Walking a nanobody through its contacts with SdhE, one variant at a time

The target is SdhE, the FAD assembly factor, from Alcanivoracaceae. The binder is a 124-residue nanobody, and both chains are numbered straight through from their first residue, not by an antibody scheme. The poses and outcomes below are a structure prediction model's reading of the interface, not lab measurements.

Target: MSLADLKRRYRWQCRRGASEVEVVLYGYLDHHFEQDSEANRALFPKLLECADVDMLEWFTARSEPQDLELRAYVRHILGLVSTPS

Starting nanobody: QVQLVESGGGLVQAGGSLRLSCAASERTISDYNMGWFRQAPGKEREFVAAIDVNGGYIDYADSVKGRFTISRDNNKNTISLQMNSLKPEDTAVYYCAALLDLGYYSGLPNEIHWGQGTQVTVSS

Backbone model:
């Protein structure tokens, strides 16, 4: 599967009807995912399986994932999407 | 829990056409983003096409763009994949897929619901 096809699958999975979550997910997927490490790209499907209410809390800094690997990944994503150049 | 059953697969000559159908039950597809995926032997399941809850967003894999058309019919609770100009590399099991899109925040994990698949074989 090409990276472009993989991004299309993930973009389909980002369509949740929850706009605050979608903005962060699309921002990362469309602008940062391809340049990210293979290890980080492998975490994206795990993030996509999480509940919307959890991701909303994480993306608005009300809480963080309990899983340490996912926590580091969420912090990484937020650093990327919150810092325009 | 949405249940998905694909049909319309078969053997076809290169350059031919097939129309796949996916019948949904137990839930209406009106709340679901729908898609088609395929898996050739020894390969990972790959994206083919997607259509959102409203039909306003449609996307295709580069390898099928211009040849395949996804559509949805919420009244019949079905989605379809029209496959034209088929090539031997299109040979695969084709899966219908559904992903819940409620338009609001859900406390549930967001899992893909898969059909059982239908075989498409394109001979040269």
């Amino acid at each position: 599967m090409s990276l472009a096809d993989l991004k299309r699958r993930y973009r389909w999975q980002c369509r949740r009807g929850a706009s605050e979550v979608e903005v962060v997910l699309y921002g990362y997927l469309d602008h940062h995912f391809e340049q990210d490490s293979e290890a980080n790209r492998a975490l994206f499907p795990k993030l996509l399986e999480c509940a919307d209410v959890d991701m909303l809390e994480w993306f608005t800094a009300r809480s963080e994932p309990q899983d340490l690997e996912l926590r580091a990944y969420v912090r990484h994503i937020l650093g990327l999407v919150s810092t325009p150049s | 829990q949405v249940q998905l059953v694909e049909s319309g697969g078969g053997l076809v000559q290169a350059g031919g056409s097939l129309r796949l159908s996916c019948a949904a039950s137990e839930r209406t597809i009106s709340d679901y983003n729908m898609g088609w995926f395929r898996q050739a032997p020894g390969k990972e399941r790959e994206f083919v096409a997607a259509i959102d809850v409203n039909g306003g967003y449609i996307d295709y894999a580069d390898s099928v763009k211009g040849r395949f058309t996804i559509s949805r019919d919420n009244n019949k609770n079905t989605i379809s994949l029209q496959m034209n100009s088929l090539k031997p590399e299109d040979t695969a099991v084709y899966y219908c897929a559904a992903l819940l899109d409620l338009g609001y925040y859900s406390g549930l994990p967001n899992e893909i619901h898969w059909g059982q698949g239908t075989q498409v074989t394109v001979s040269s």

In the starting pose, the target's W12 was the centre of the contact. The binder's N33, F37, A50, A97, L99 and I112 all packed against it. Around that sat a ring of target arginines: binder D52 formed a salt bridge with R15, while D59 and D62 did the same with R8. Further along CDR3, binder Y105 packed among the target's A18, E20, V21, D52 and L56, with hydrogen bonds to E20. Next to it, the backbones of S106 and N110 paired with the target backbone at D52, V53 and E49. Each variant below was built on the parent, meaning the best design up to that point.

1. The first variant made two CDR3 swaps, S to K at position 106 and P to M at position 109. Binding to the target was what was assessed, and the variant was predicted to bind far less strongly than the parent, which stayed as it was. S106 had paired backbone to backbone with the target's D52 and V53, while P109 only grazed E49 and A51. The model could not place either new side chain reliably. Lysine is much larger than serine, so its bulk may have disturbed that pairing.

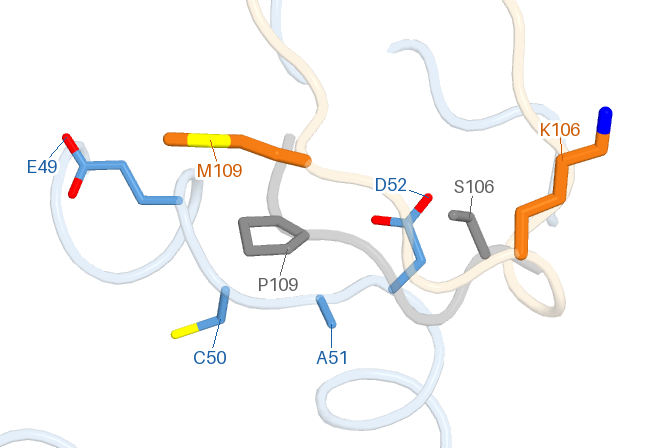
S to K at position 106 and P to M at position 109 near the target's E49, C50, A51 and D52, with the old side chains gray, the new ones orange and the target's residues blue. Each close-up shows one of several predicted models, with close polar atoms joined by dashes; the text counts only contacts that most of the models share.

2. Next came N to L at position 33 in CDR1, with L to V at 99 and I to V at 112 in CDR3. Predicted binding change: a large decrease, so the parent was kept. N33 had packed on the target's W12 and its side chain had hydrogen-bonded to the backbone of R15; L99 and I112 had both packed on W12 and Q13. The new contacts could not be read with confidence. Leucine has no polar group to replace asparagine's hydrogen bond, which may be part of the loss.

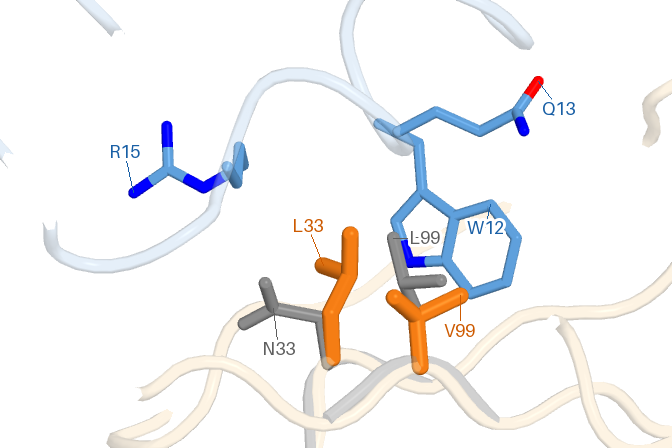
N to L at position 33 and L to V at position 99, laid onto the earlier design's pose beside the target's W12, Q13 and R15.

3. This variant paired N to D at position 33 with N to T at position 110. With both in place, the binder was predicted to underperform the parent by a wide margin, and the parent stood. N110 had packed on the target's R16 and paired through its backbone with E49; N33 had its W12 and R15 contacts. Neither replacement had a trustworthy pose. The old contacts don't explain so large a drop, since a negative charge near R15 might have been expected to help.

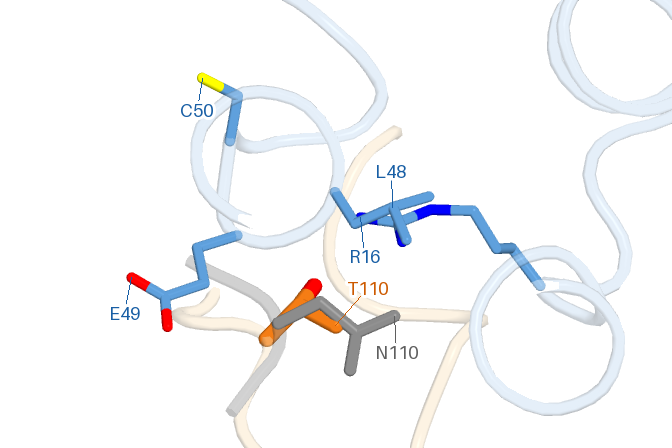
N to T at position 110, laid onto the earlier design's pose near the target's R16, L48, E49 and C50.

4. Three CDR3 swaps went in together: A to F at position 97, G to Q at 103 and N to T at 110. When modelled, the complex was strongly destabilized, and the parent was unchanged. A97 had packed on the target's W12, G103 had only brushed R16 and G17, and N110 had its R16 and E49 contacts. The new arrangement was too uncertain to interpret. Phenylalanine is far bigger than alanine, so crowding against W12 is a plausible reason.

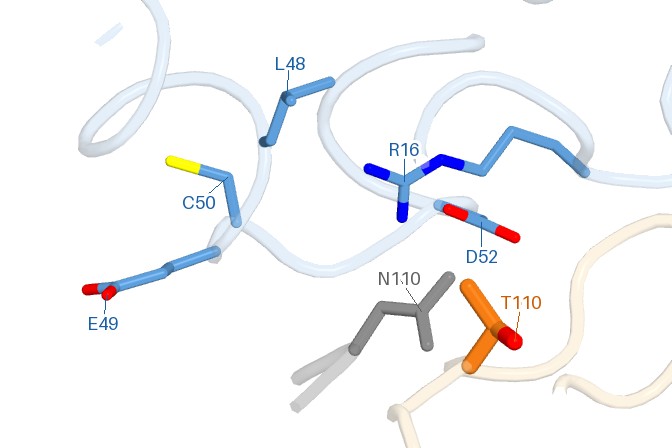
N to T at position 110, with the target's R16, L48, E49, C50 and D52.

5. Here S to K at position 106 returned, this time with I to W at position 112. The predicted interaction with the target suffered badly, and the parent was retained. I112 had packed on the target's W12 and Q13, and S106 had its backbone pairing with D52 and V53. Again, no reliable contacts could be assigned to the new residues. Tryptophan is much larger than isoleucine and may not fit in the same space.

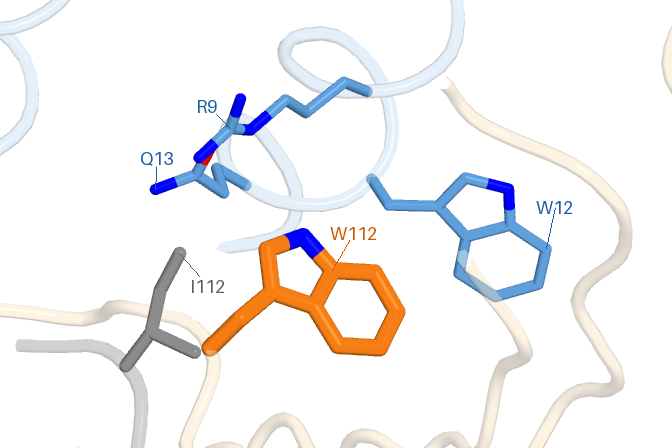
I to W at position 112 beside the target's R9, W12 and Q13.

6. This one joined D to Q at position 52 in CDR2 with S to H at position 106 in CDR3. As a result, predicted affinity decreased, clearly but less drastically than in the variants above, and the parent held its place. D52 of the binder had packed on the target's R15 and formed a salt bridge with it. The model gave no dependable view of either new side chain. Glutamine is neutral, so it cannot keep that salt bridge, which probably contributed.

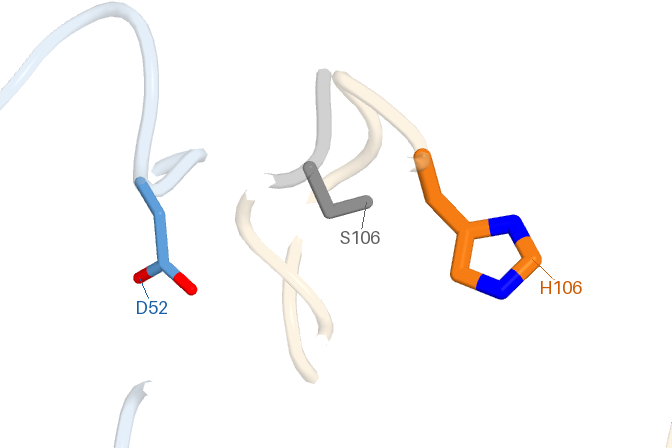
S to H at position 106, drawn with the target's D52.

7. Two more CDR3 swaps followed, L to P at position 99 and D to E at position 101. The variant was predicted to bind far less strongly than the parent, which was not replaced. L99 had packed on the target's W12 and Q13; D101 had packed on R16, with its side chain hydrogen-bonded to the backbone of G17. Where the new residues would sit stayed unclear. Proline stiffens the backbone, so it may have shifted the loop.

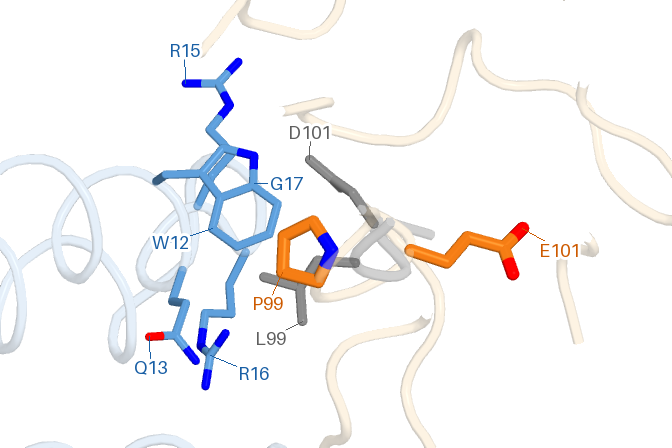
L to P at position 99 and D to E at position 101 near the target's W12, Q13, R15, R16 and G17.

8. Now D to H at position 101, L to Y at 108 and E to K at 111, all in CDR3. Predicted binding change: an increase, and this variant became the new parent. H101 kept the hydrogen bond to the backbone of the target's G17 and packed on R15, R16 and G17, where D101 had packed on R16 alone. Y108 still only grazed the target. K111 packed on E49, where the old glutamate had made no steady contact; opposite charges there are a likely help. The backbones of Y104 and S106 also gained hydrogen bonds, to G17 and D52. The three swaps were not tested apart.

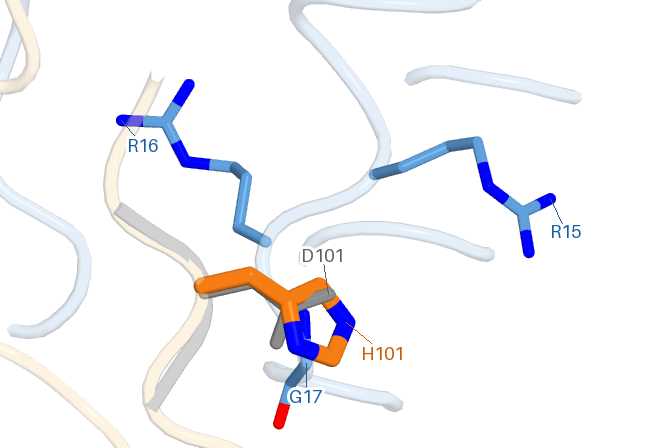
D to H at position 101 with the target's R15, R16 and G17.

9. On the new parent, Y to D at position 104, Y to W at 105 and I to K at 112 were combined. With these in place, the binder was predicted to underperform the parent by a wide margin, so nothing was carried forward. Y105 had filled the patch formed by the target's A18, E20, V21, D52 and L56 and hydrogen-bonded to E20. The new poses were not dependable. Tryptophan is bulkier than tyrosine and lacks its hydroxyl, so it may be a poor substitute there.

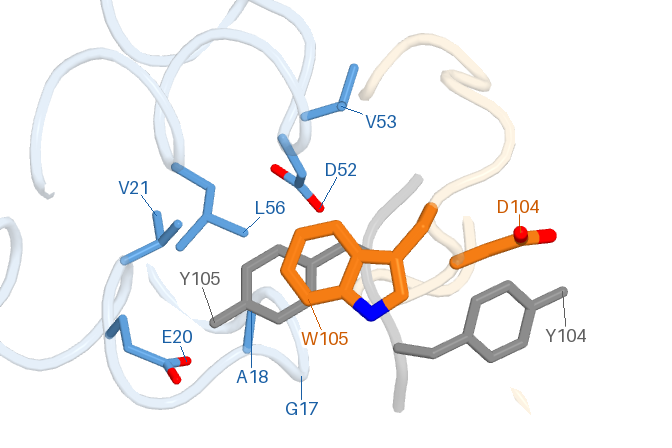
Y to W at position 105 and Y to D at position 104 around the target's G17, A18, E20, V21, D52, V53 and L56.

10. This variant carried N to S at position 33 and N to H at position 110. When modelled, the complex was destabilized, plainly though not drastically, and the parent stayed. This time the contacts could be read. S33 still packed on the target's W12 and hydrogen-bonded to it, but lost the bond to the R15 backbone. H110 gained contacts with Q13 and E49. Elsewhere, backbone hydrogen bonds from M34 to W12 and from Y104 to G17 disappeared, as did one from Y105 to the E20 backbone. Those losses may outweigh the gains.

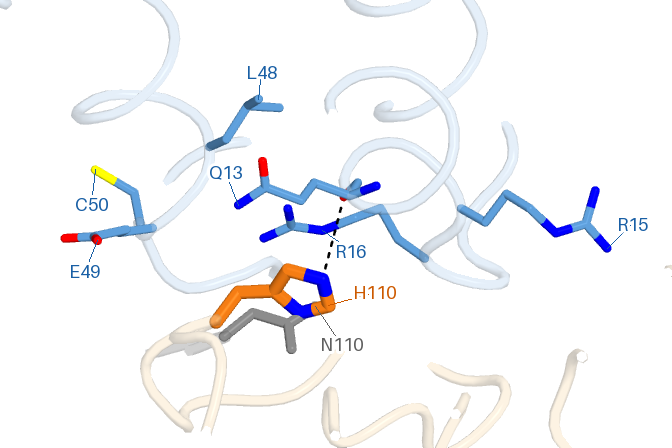
N to H at position 110 with the target's Q13, R15, R16, L48, E49 and C50.

11. Two CDR3 swaps came next, Y to R at position 104 and G to K at position 107. The predicted interaction with the target benefited, and this variant became the parent. The listed contacts don't account for it: R104 only skimmed the target's R16, G17 and D52, K107 touched A51 and V53 as lightly as the glycine had, and H101 stopped packing on R15. One possibility is that added positive charge suits the acidic E49 and D52 nearby.

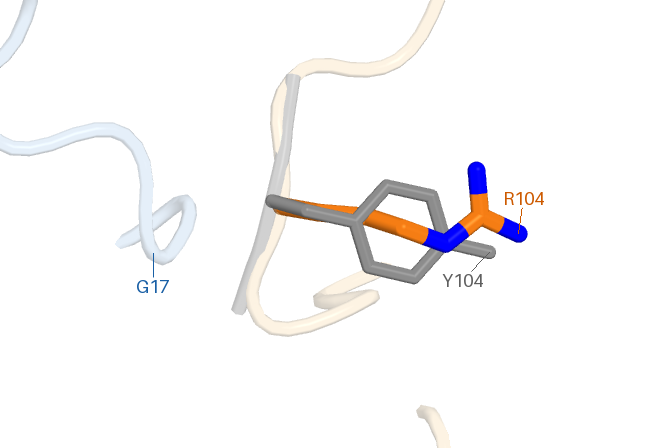
Y to R at position 104 beside the target's G17.

12. Y to E at position 57 in CDR2 was tried with G to W at position 103 in CDR3. As a result, predicted affinity fell sharply, and the parent was kept. E57 still packed on the target's R15 and even added a salt bridge to it. W103, however, merely grazed G17, and H101 lost both its packing on R16 and its hydrogen bond to the G17 backbone. The large tryptophan may have pushed the histidine out of place.

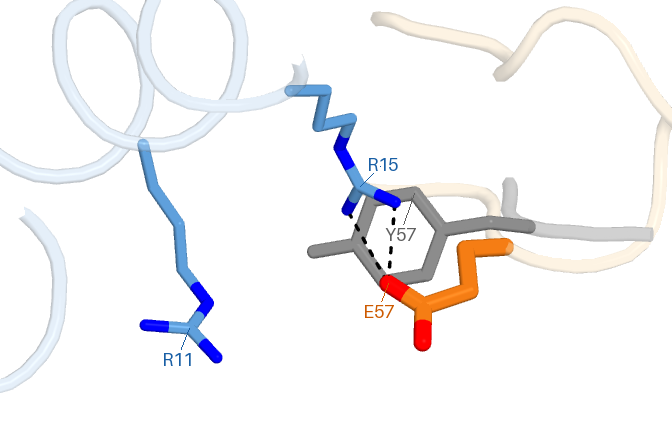
Y to E at position 57 with the target's R11 and R15.

13. A to K at position 97 was paired with Y to M at position 108. The variant was predicted to bind far less strongly than the parent, which remained in place. A97 had packed on the target's W12, while Y108 had only skimmed A51. Neither new residue could be positioned with confidence. Lysine, like the phenylalanine tried at 97 earlier, is much larger than alanine, so lack of room is a reasonable guess.

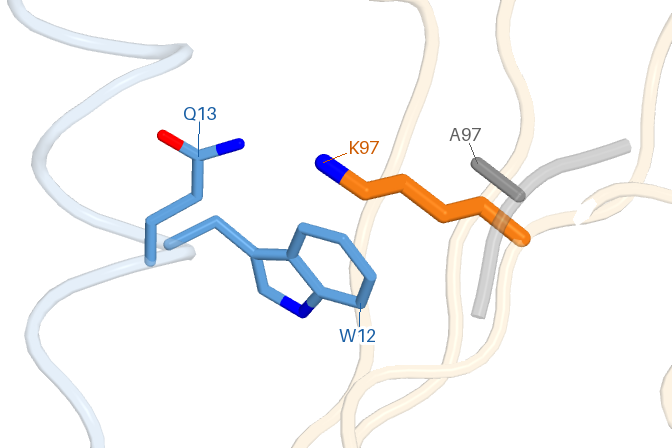
A to K at position 97 near the target's W12 and Q13.

14. D to F at position 52 went in alongside S to Y at position 106. Predicted binding change: a large decrease, leaving the parent as it was. F52 packed on the target's W12 and R15 but gave up the salt bridge with R15, and binder Y57 no longer packed on R15. Y106 kept backbone pairing with D52 and V53 but lost an additional backbone bond to D52. Phenylalanine has no charge to offer the arginine, which may matter more than the added packing.

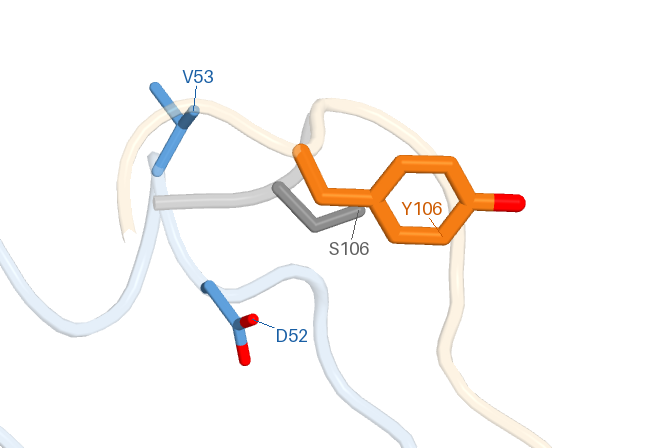
S to Y at position 106 with the target's D52 and V53.

15. G to A at position 35 in CDR1 was joined by L to K at position 99 in CDR3. With both in place, the binder was predicted to outbind the parent, and this variant took over as parent. A35 now packed on the target's W12, which the glycine had only grazed. K99 kept leucine's packing on W12 and Q13, and its side chain added hydrogen bonds to the backbones of Q13 and R15. Lysine's long chain with a polar end probably allows both, despite the like charge of R16 close by.

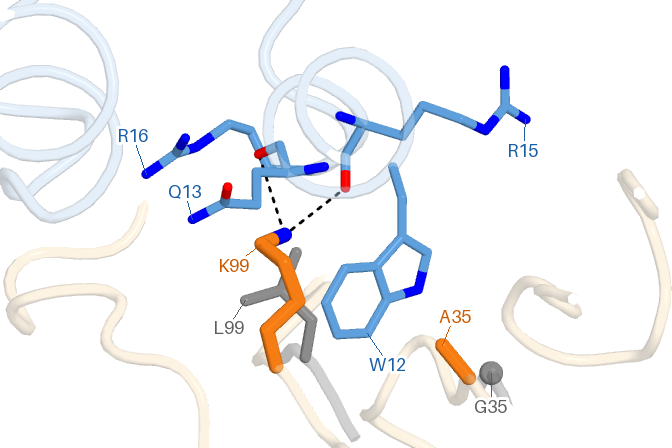
L to K at position 99 and G to A at position 35 beside the target's W12, Q13, R15 and R16.

16. Y to E at position 57 came back, with H to P at position 101 and N to K at position 110. When modelled, the complex was strongly destabilized, and the parent was not replaced. H101 had packed on the target's R15, R16 and G17 and hydrogen-bonded to the backbones of R15 and G17. No confident contacts replaced these. Proline's side chain cannot hydrogen-bond, so those links were probably lost.

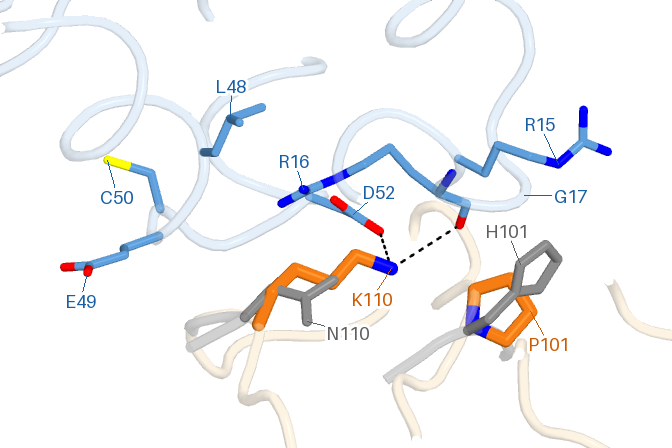
N to K at position 110 and H to P at position 101 with the target's R15, R16, G17, L48, E49, C50 and D52.

The best design overall was therefore the variant from paragraph 15, predicted to bind far more strongly than the starting nanobody. It carries seven swaps: G35A, L99K, D101H, Y104R, G107K, L108Y and E111K.

Best design: QVQLVESGGGLVQAGGSLRLSCAASERTISDYNMAWFRQAPGKEREFVAAIDVNGGYIDYADSVKGRFTISRDNNKNTISLQMNSLKPEDTAVYYCAAKLHLGRYSKYPNKIHWGQGTQVTVSS

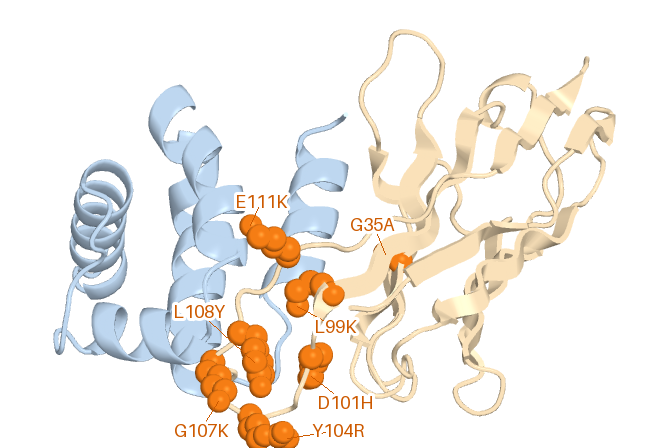
The whole final complex, with the target pale blue, the binder pale orange and the side chains that differ from the start shown as orange spheres.

What does this target want from a binder? The predictions favor a close fit around its W12: small alanines at binder positions 35, 50 and 97, asparagine at 33 and isoleucine at 112. Larger residues at 97, and every replacement tried at 33 or 112, appeared only in weaker variants. Position 99 does best with a side chain that can both pack and hydrogen-bond, and lysine did so. The arginines at R8 and R15 call for acids at binder positions 59, 62 and 52, and both neutral swaps at 52 came with losses. Acid is not a cure-all, though: glutamate at 57 twice appeared in much weaker variants, even with a salt bridge to R15 in one of them.

Near R15 to G17, histidine at 101 is favored, while the variants with glutamate or proline there did poorly. Tyrosine at 105 looks worth keeping for the patch around E20, and lysine at 111 suits E49. Serine at 106 and asparagine at 110 are best left alone, given that every variant changing them lost ground. Because all the swaps were tested in groups, these are leanings, not proof about any single residue.